Biochemist: The target is the competence protein ComK from Bacillaceae: MRSEEKPEYIIEKQTKAIMTKNTTYYRTQILEGGKKRHSSYTLEHILDQSCIAFGSSLKGRKDAVKEILHSASKLPVPIDTDSGLYMLPTSSLKSNDCVWLAYHHIKFYEGRDDKTFIGFRDGTGIYVNASYNIIDMQHKRTSQLIIYFNREKIFGGRGST

The starting design is an 86-residue minibinder: MKFKMTDKEFEEDLKEFRKFNAKNSDELVKRLEKKIDKLPDPILIAMFKEFIAELKKLIASGNDSKARKALIGIFKTLKNFADDDQ

Backbone model:
């Protein structure tokens, strides 16, 4: 791999959220730790490249999650099940106000009118343009996904311990 | 309410769960069930109860090594839903 192929962001354990933020110079804003970062790549591209970096495309992961959750929209995505890195969207990926949240960074969420405040474990937070019921549904769906992928680790008899 | 567990509490409980054997299996399973019951989402509780049912089958079959690993694995998975009260 050559260094000139590496300007793109890969979702990592410290990634709290990623969202579309179109400006003259960048398209995506990233929240990690105590700082904001930016990328010229789209939100969808970053998601797909992050999935590929951990072994398979975004599309393949969505197809699997669709079967597990029996749902076709707003699918949470496992980025790295071994380290517990799961991302959940607040709306359709094509929406300009979609935010993808890292499950493990969410401490709490509170509804405020038709928006929701997301409290991260580091004491910071953001508002997202989705109702409490939507965020609560997405959080619970991601919890179910985590349990599904951990079942093999718990009871697996083939090639793992 | 939220399920609360600090990293220190997790490690302390994990040490106790690692002492799992045929004599203390009933007690340790009950301790884990009590933690599961604190989850705020009944769907999560039900999913973990299915794990407990499978763990009990391993205990009943006398497979202590697999039962210990399953108990520990269930507890580690439960940590994913803990609120680290910092």
């Amino acid at each position: 791999m050559r260094s000139e192929e590496k300007p793109e962001y890969i979702i990592e354990k410290q990634t709290k959220a990623i969202m579309t933020k179109n400006t003259t110079y960048y398209r995506t804003q990233i929240l990690e730790g105590g700082k904001k970062r930016h990328s010229s790549y789209t939100l969808e591209h970053i998601l797909d490249q992050s999935c590929i970096a951990f072994g398979s495309s975004l599309k393949g992961r969505k197809d699997a999650v669709k079967e597990i959750l029996h749902s076709a929209s707003k699918l949470p995505v496992p980025i790295d099940t071994d380290s517990g890195l799961y991302m959940l969207p607040t709306s359709s990926l094509k929406s300009n106000d979609c935010v993808w949240l890292a499950y493990h960074h969410i401490k709490f969420y509170e509804g405020r009118d038709d928006k929701t405040f997301i409290g991260f474990r580091d004491g910071t937070g953001i508002y997202v343009n989705a109702s409490y019921n939507i965020i609560d549904m997405q959080h619970k769906r991601t919890s179910q996904l985590i349990i599904y992928f951990n079942r093999e680790k718990i009871f697996g008899g083939r090639g793992s311990t | 309410m939220k399920f609360k567990m600090t990293d220190k509490e997790f490690e302390e409980d994990l040490k106790e769960f690692r002492k799992f054997n045929a004599k203390n299996s009933d007690e340790l399973v009950k301790r884990l069930e009590k933690k599961i019951d604190k989850l705020p989402d009944p769907i999560l509780i039900a999913m973990f109860k299915e794990f407990i049912a499978e763990l009990k089958k391993l205990i009943a079959s006398g497979n202590d090594s697999k039962a210990r690993k399953a108990l520990i694995g269930i507890f580690k998975t439960l940590k994913n839903f803990a609120d680290d009260d910092q």

Where do they meet?

Structural biologist: Mainly along the target's helical stretch from H139 to F155, with Y103, K107 and R121 nearby. The binder's third helix lays M47, F48 and F51 against I147, and its E54 forms a salt bridge with R151. From its fourth helix, A70 and I74 meet F155, while F81 reaches Y103. All structures and binding effects here are computed, not measured.

Biochemist: What do the binder mutations E54L, G73S and I74R do?

Structural biologist: The modelled interaction gets much weaker, with no reliable pose. Leucine cannot keep the salt bridge to the target's R151, and arginine brings charge to the nonpolar I154 and F155. Either could be responsible.

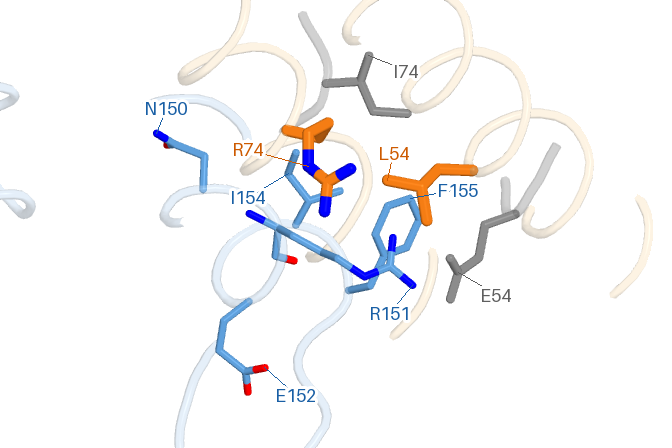
E54L and I74R laid onto the earlier pose near R151, I154 and F155, with old side chains gray, new ones orange and target residues blue. Each close-up shows one of several predicted models, with close polar atoms joined by dashes; the discussion ignores those that don't recur across predictions.

Biochemist: And D41E, I74V and Q86S?

Structural biologist: The modelled strength holds steady, so the starting sequence remains our working design. The smaller V74 keeps the target's I154 but loses F155, and binder F51 loses I154. Position 41 still grazes K140, and 86 has no lasting contact.

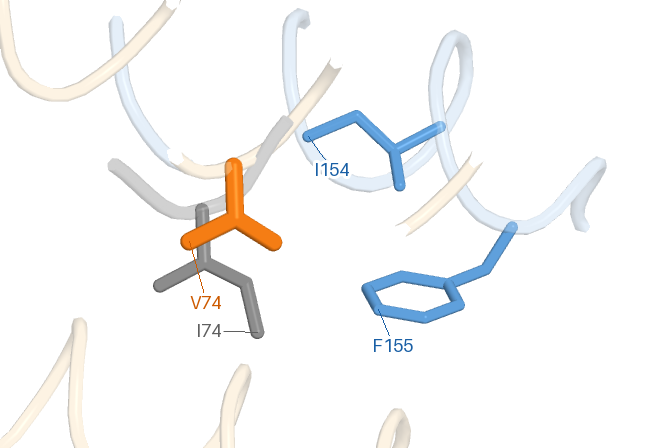
I74V beside the target's I154 and F155.

Biochemist: What about L44V with D83R?

Structural biologist: The modelled interaction is essentially unchanged, and neither is kept. Position 44 trades the target's S143 for I147, while 83 swaps a glancing contact with R121 for one with K107.

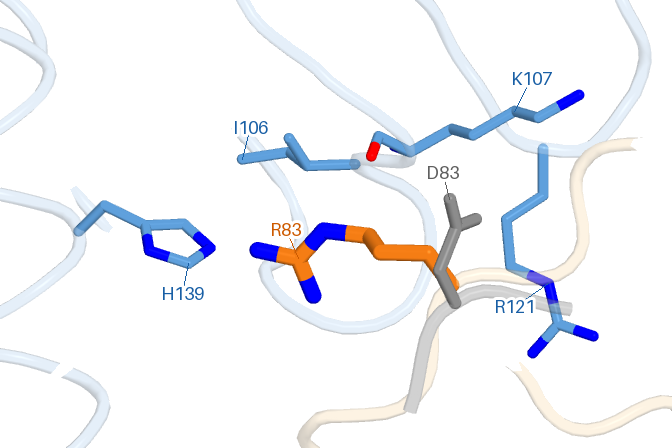
D83R near the target's K107 and R121.

Biochemist: How do E54Y, A70I and A82G fare?

Structural biologist: They weaken the modelled interaction sharply, leaving its geometry uncertain. Tyrosine removes the charge facing the target's R151, and isoleucine may crowd F155 where alanine fitted. A82 only brushed R121.

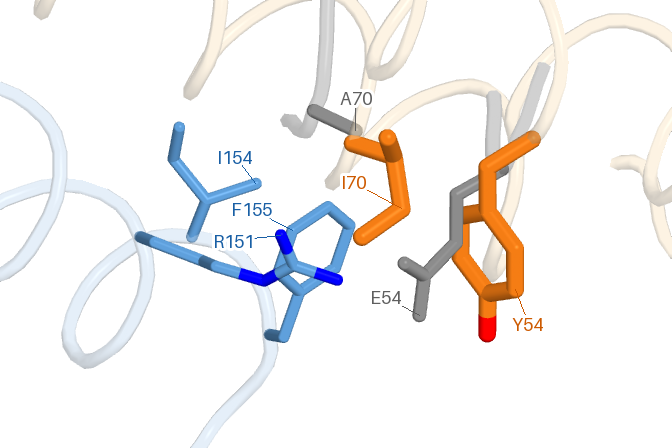
E54Y and A70I by the target's R151, I154 and F155.

Biochemist: Does L55F with N80Q change anything?

Structural biologist: The modelled interaction is about as strong as before, so the working design stays. Q80 gains a hydrogen bond to the target's N150 without evident benefit, and position 55 still only skims F155.

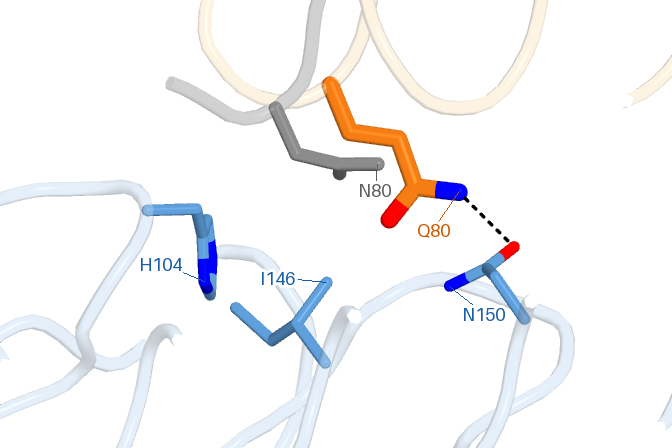
N80Q near the target's H104, I146 and N150.

Biochemist: What happens with F51R and A70S?

Structural biologist: The modelled interaction becomes far weaker, and the binder cannot be placed reliably. F51 lay among the target's I147, R151, I154 and F155. Arginine there would probably bury a positive charge beside another, while S70 adds polarity next to F155.

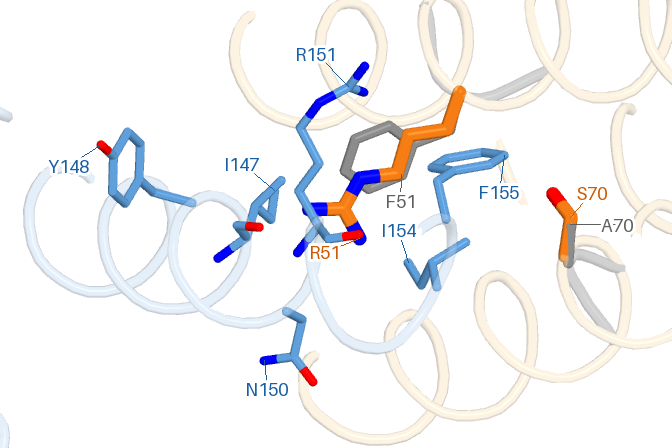
F51R and A70S laid onto the earlier pose near I147, R151 and F155.

Biochemist: And the mutant with M47A, F51Y and G73I?

Structural biologist: Its modelled interaction is weaker. A47 keeps the target's I147 but no longer reaches Q144. Y51 hydrogen-bonds to the backbone of I147 in place of the ring's packing there, and I73 settles against I154. The new contacts apparently don't repay the lost packing.

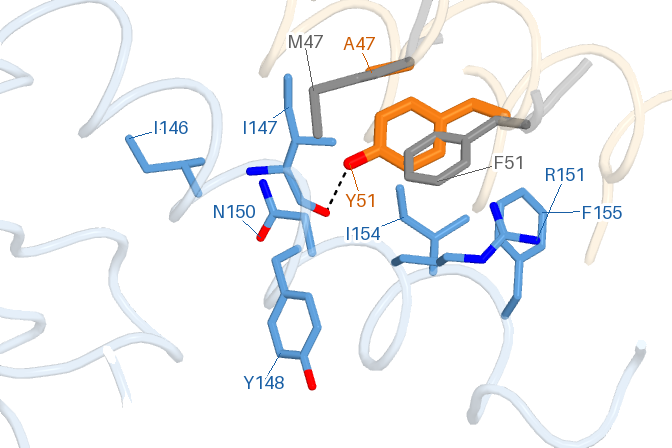
F51Y and M47A around the target's I147, R151 and I154.

Biochemist: What comes of E54F, A70E and I74G?

Structural biologist: A much weaker modelled interaction, with no dependable pose. The salt bridge to the target's R151 is removed, a charge faces F155, and glycine gives up the side chain covering I154, perhaps also loosening the binder's helix.

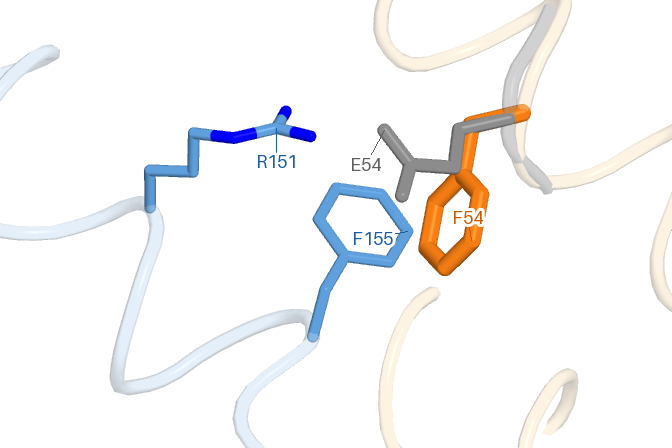
E54F laid onto the earlier pose beside R151 and F155.

Biochemist: How about K2R, L44E and F81L?

Structural biologist: The modelled interaction gets much stronger, and this mutant becomes the working design. R2 hydrogen-bonds to the backbone of the target's K107, which lysine only grazed. E44 keeps S143 and adds I147, while L81 retains the phenylalanine's partners, Y103, S143, I146 and I147. Binder M47 also gains Y148, and T77 gains I147. The helices may seat more closely, but no single mutation can take the credit.

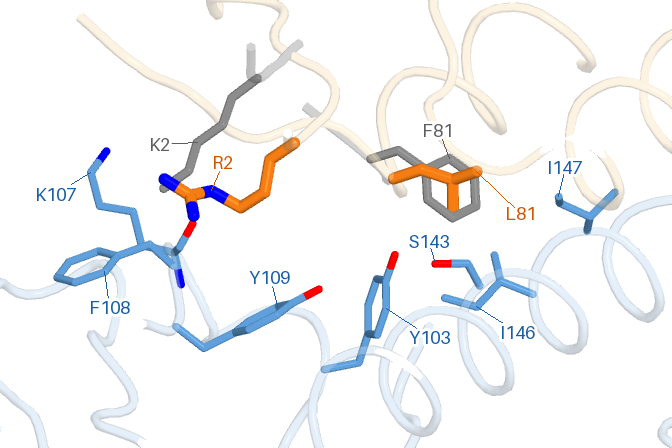
F81L and K2R near the target's Y103, K107 and I147.

Biochemist: From there, what do E44Y, M47F and K66R do?

Structural biologist: They make the modelled interaction far weaker. The pose shifts: Y44 leaves the target's S143 and I147 for Y103, and F47 trades Q144 and Y148 for S143. Binder D41, I43 and F48 lose packing too, although R66 gains a hydrogen bond to the backbone of F155. The rings may be too bulky here.

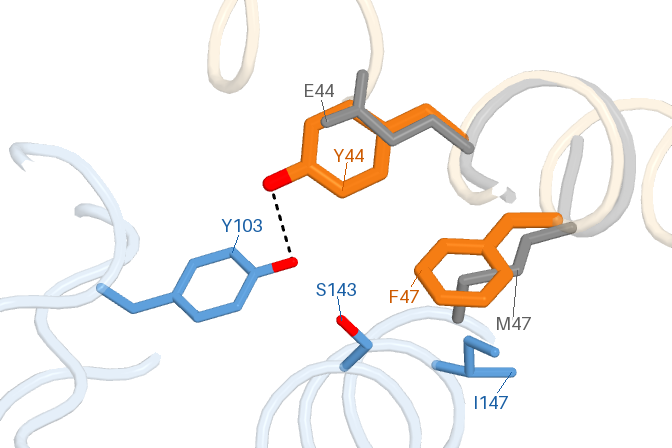
M47F and E44Y near Y103, S143 and I147, with the old binder laid onto the new pose.

Biochemist: And M47P, F51Q and E54S?

Structural biologist: Here the modelled interaction weakens greatly, and no trustworthy pose emerges. Proline probably disrupts the binder's third helix, glutamine replaces the ring against the target's I147 and F155, and serine cannot pair charges with R151.

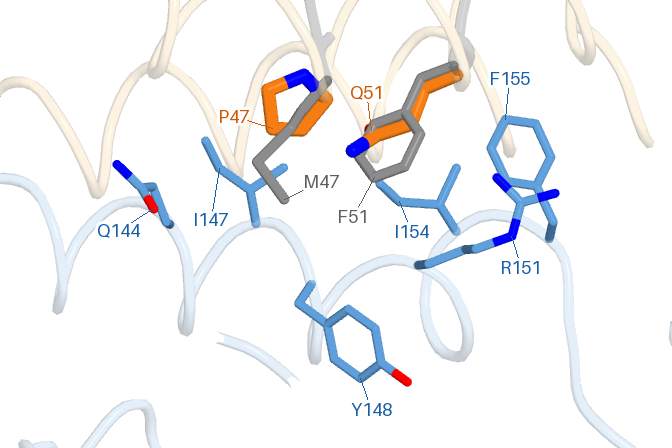
F51Q and M47P laid onto the earlier pose near Q144, I147 and F155.

Biochemist: What about R2I, E54W and D83E?

Structural biologist: Much weaker in the model, with the placement unresolved. Isoleucine's side chain cannot hydrogen-bond to the target's K107 backbone, and tryptophan forfeits the R151 salt bridge. Position 83, which lay against K107, stays acidic.

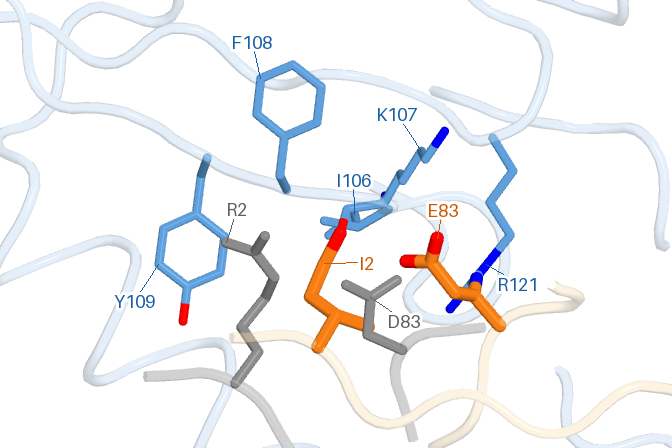
R2I and D83E near the target's K107 and R121.

Biochemist: How does the D41S, L55I and A70V mutant do?

Structural biologist: Its modelled interaction is far weaker and its pose doubtful. In the working design, D41 rests against the target's K140 and hydrogen-bonds to Q144, which serine may be too short to do. The branched V70 could crowd F155, which L55 only brushed.

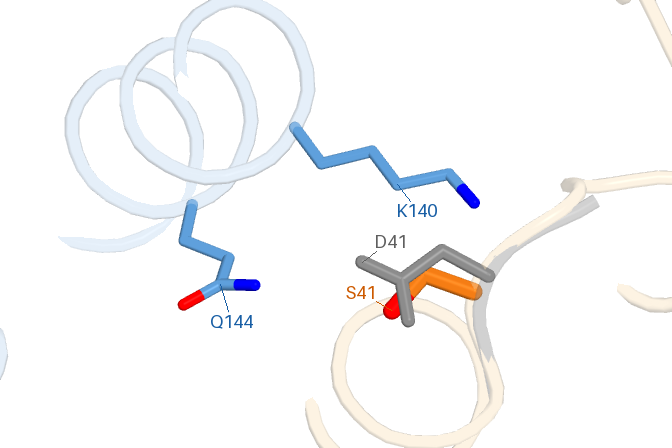
D41S laid onto the earlier pose beside K140 and Q144.

Biochemist: And E44D, K66Y and A70R?

Structural biologist: These weaken the modelled interaction greatly, leaving no credible pose. Aspartate has less reach toward the target's S143 and I147 and suits helices less well, while arginine puts bulk and charge against F155. K66 was only a marginal contact.

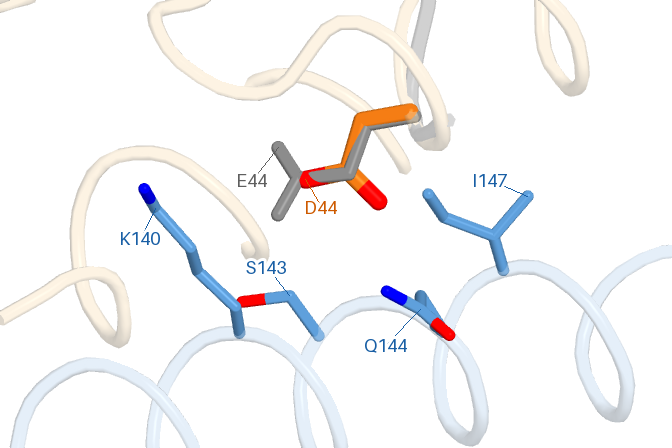
E44D laid onto the earlier pose near S143 and I147.

Biochemist: What do T6S and N80I give?

Structural biologist: The modelled interaction gets stronger, and both are carried forward. I80 nestles against the target's I146, which asparagine only skimmed, although binder L81 loses I146 and T77 loses a hydrogen bond to N150. Position 6 has no lasting contact either way. Nonpolar packing at 80 is the likelier cause, consistent with the polar Q80 bringing no evident gain, but it isn't isolated.

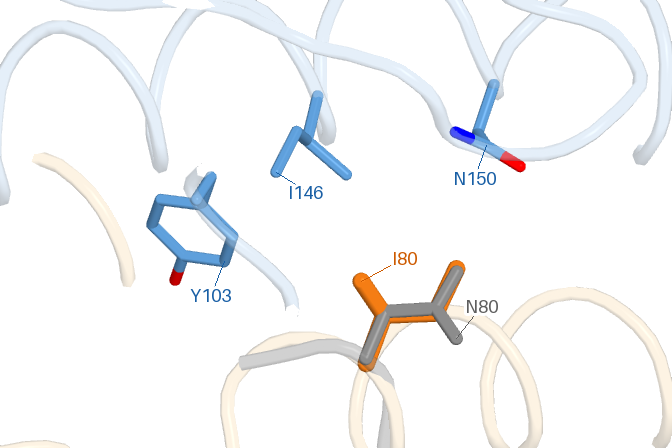
N80I near the target's Y103, I146 and N150.

Biochemist: Which design is best overall?

Structural biologist: That one, with K2R, T6S, L44E, N80I and F81L. Its modelled interaction is much stronger than the starting design's, and its interface is confidently predicted. Its sequence is: MRFKMSDKEFEEDLKEFRKFNAKNSDELVKRLEKKIDKLPDPIEIAMFKEFIAELKKLIASGNDSKARKALIGIFKTLKILADDDQ

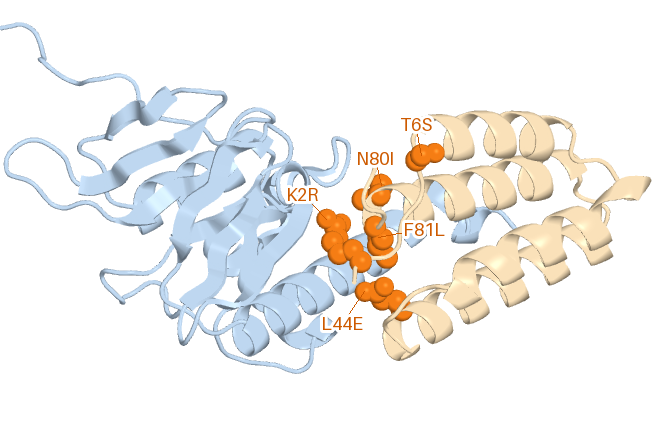
The final complex, with the target pale blue, the binder pale orange and side chains differing from the start as orange spheres.

Biochemist: So what does this target want from a binder?

Structural biologist: The predictions favor nonpolar cover along the target's I146, I147, I154 and F155, supplied by binder M47, F48, F51, L58, A70, I74, I80 and L81. Valine appears tolerated at 74, and E44 also lies against I147. Around that core, they favor binder E54 paired with the target's R151, D41 bonding to Q144, R2 reaching the backbone of I106 and K107, and D83 and D84 forming salt bridges with R121.

They argue against losing the acid at 54, enlarging A70, making 51 polar, or putting rings at 44 and 47. Those mutations always came with others, so each warning is an inference from a pattern.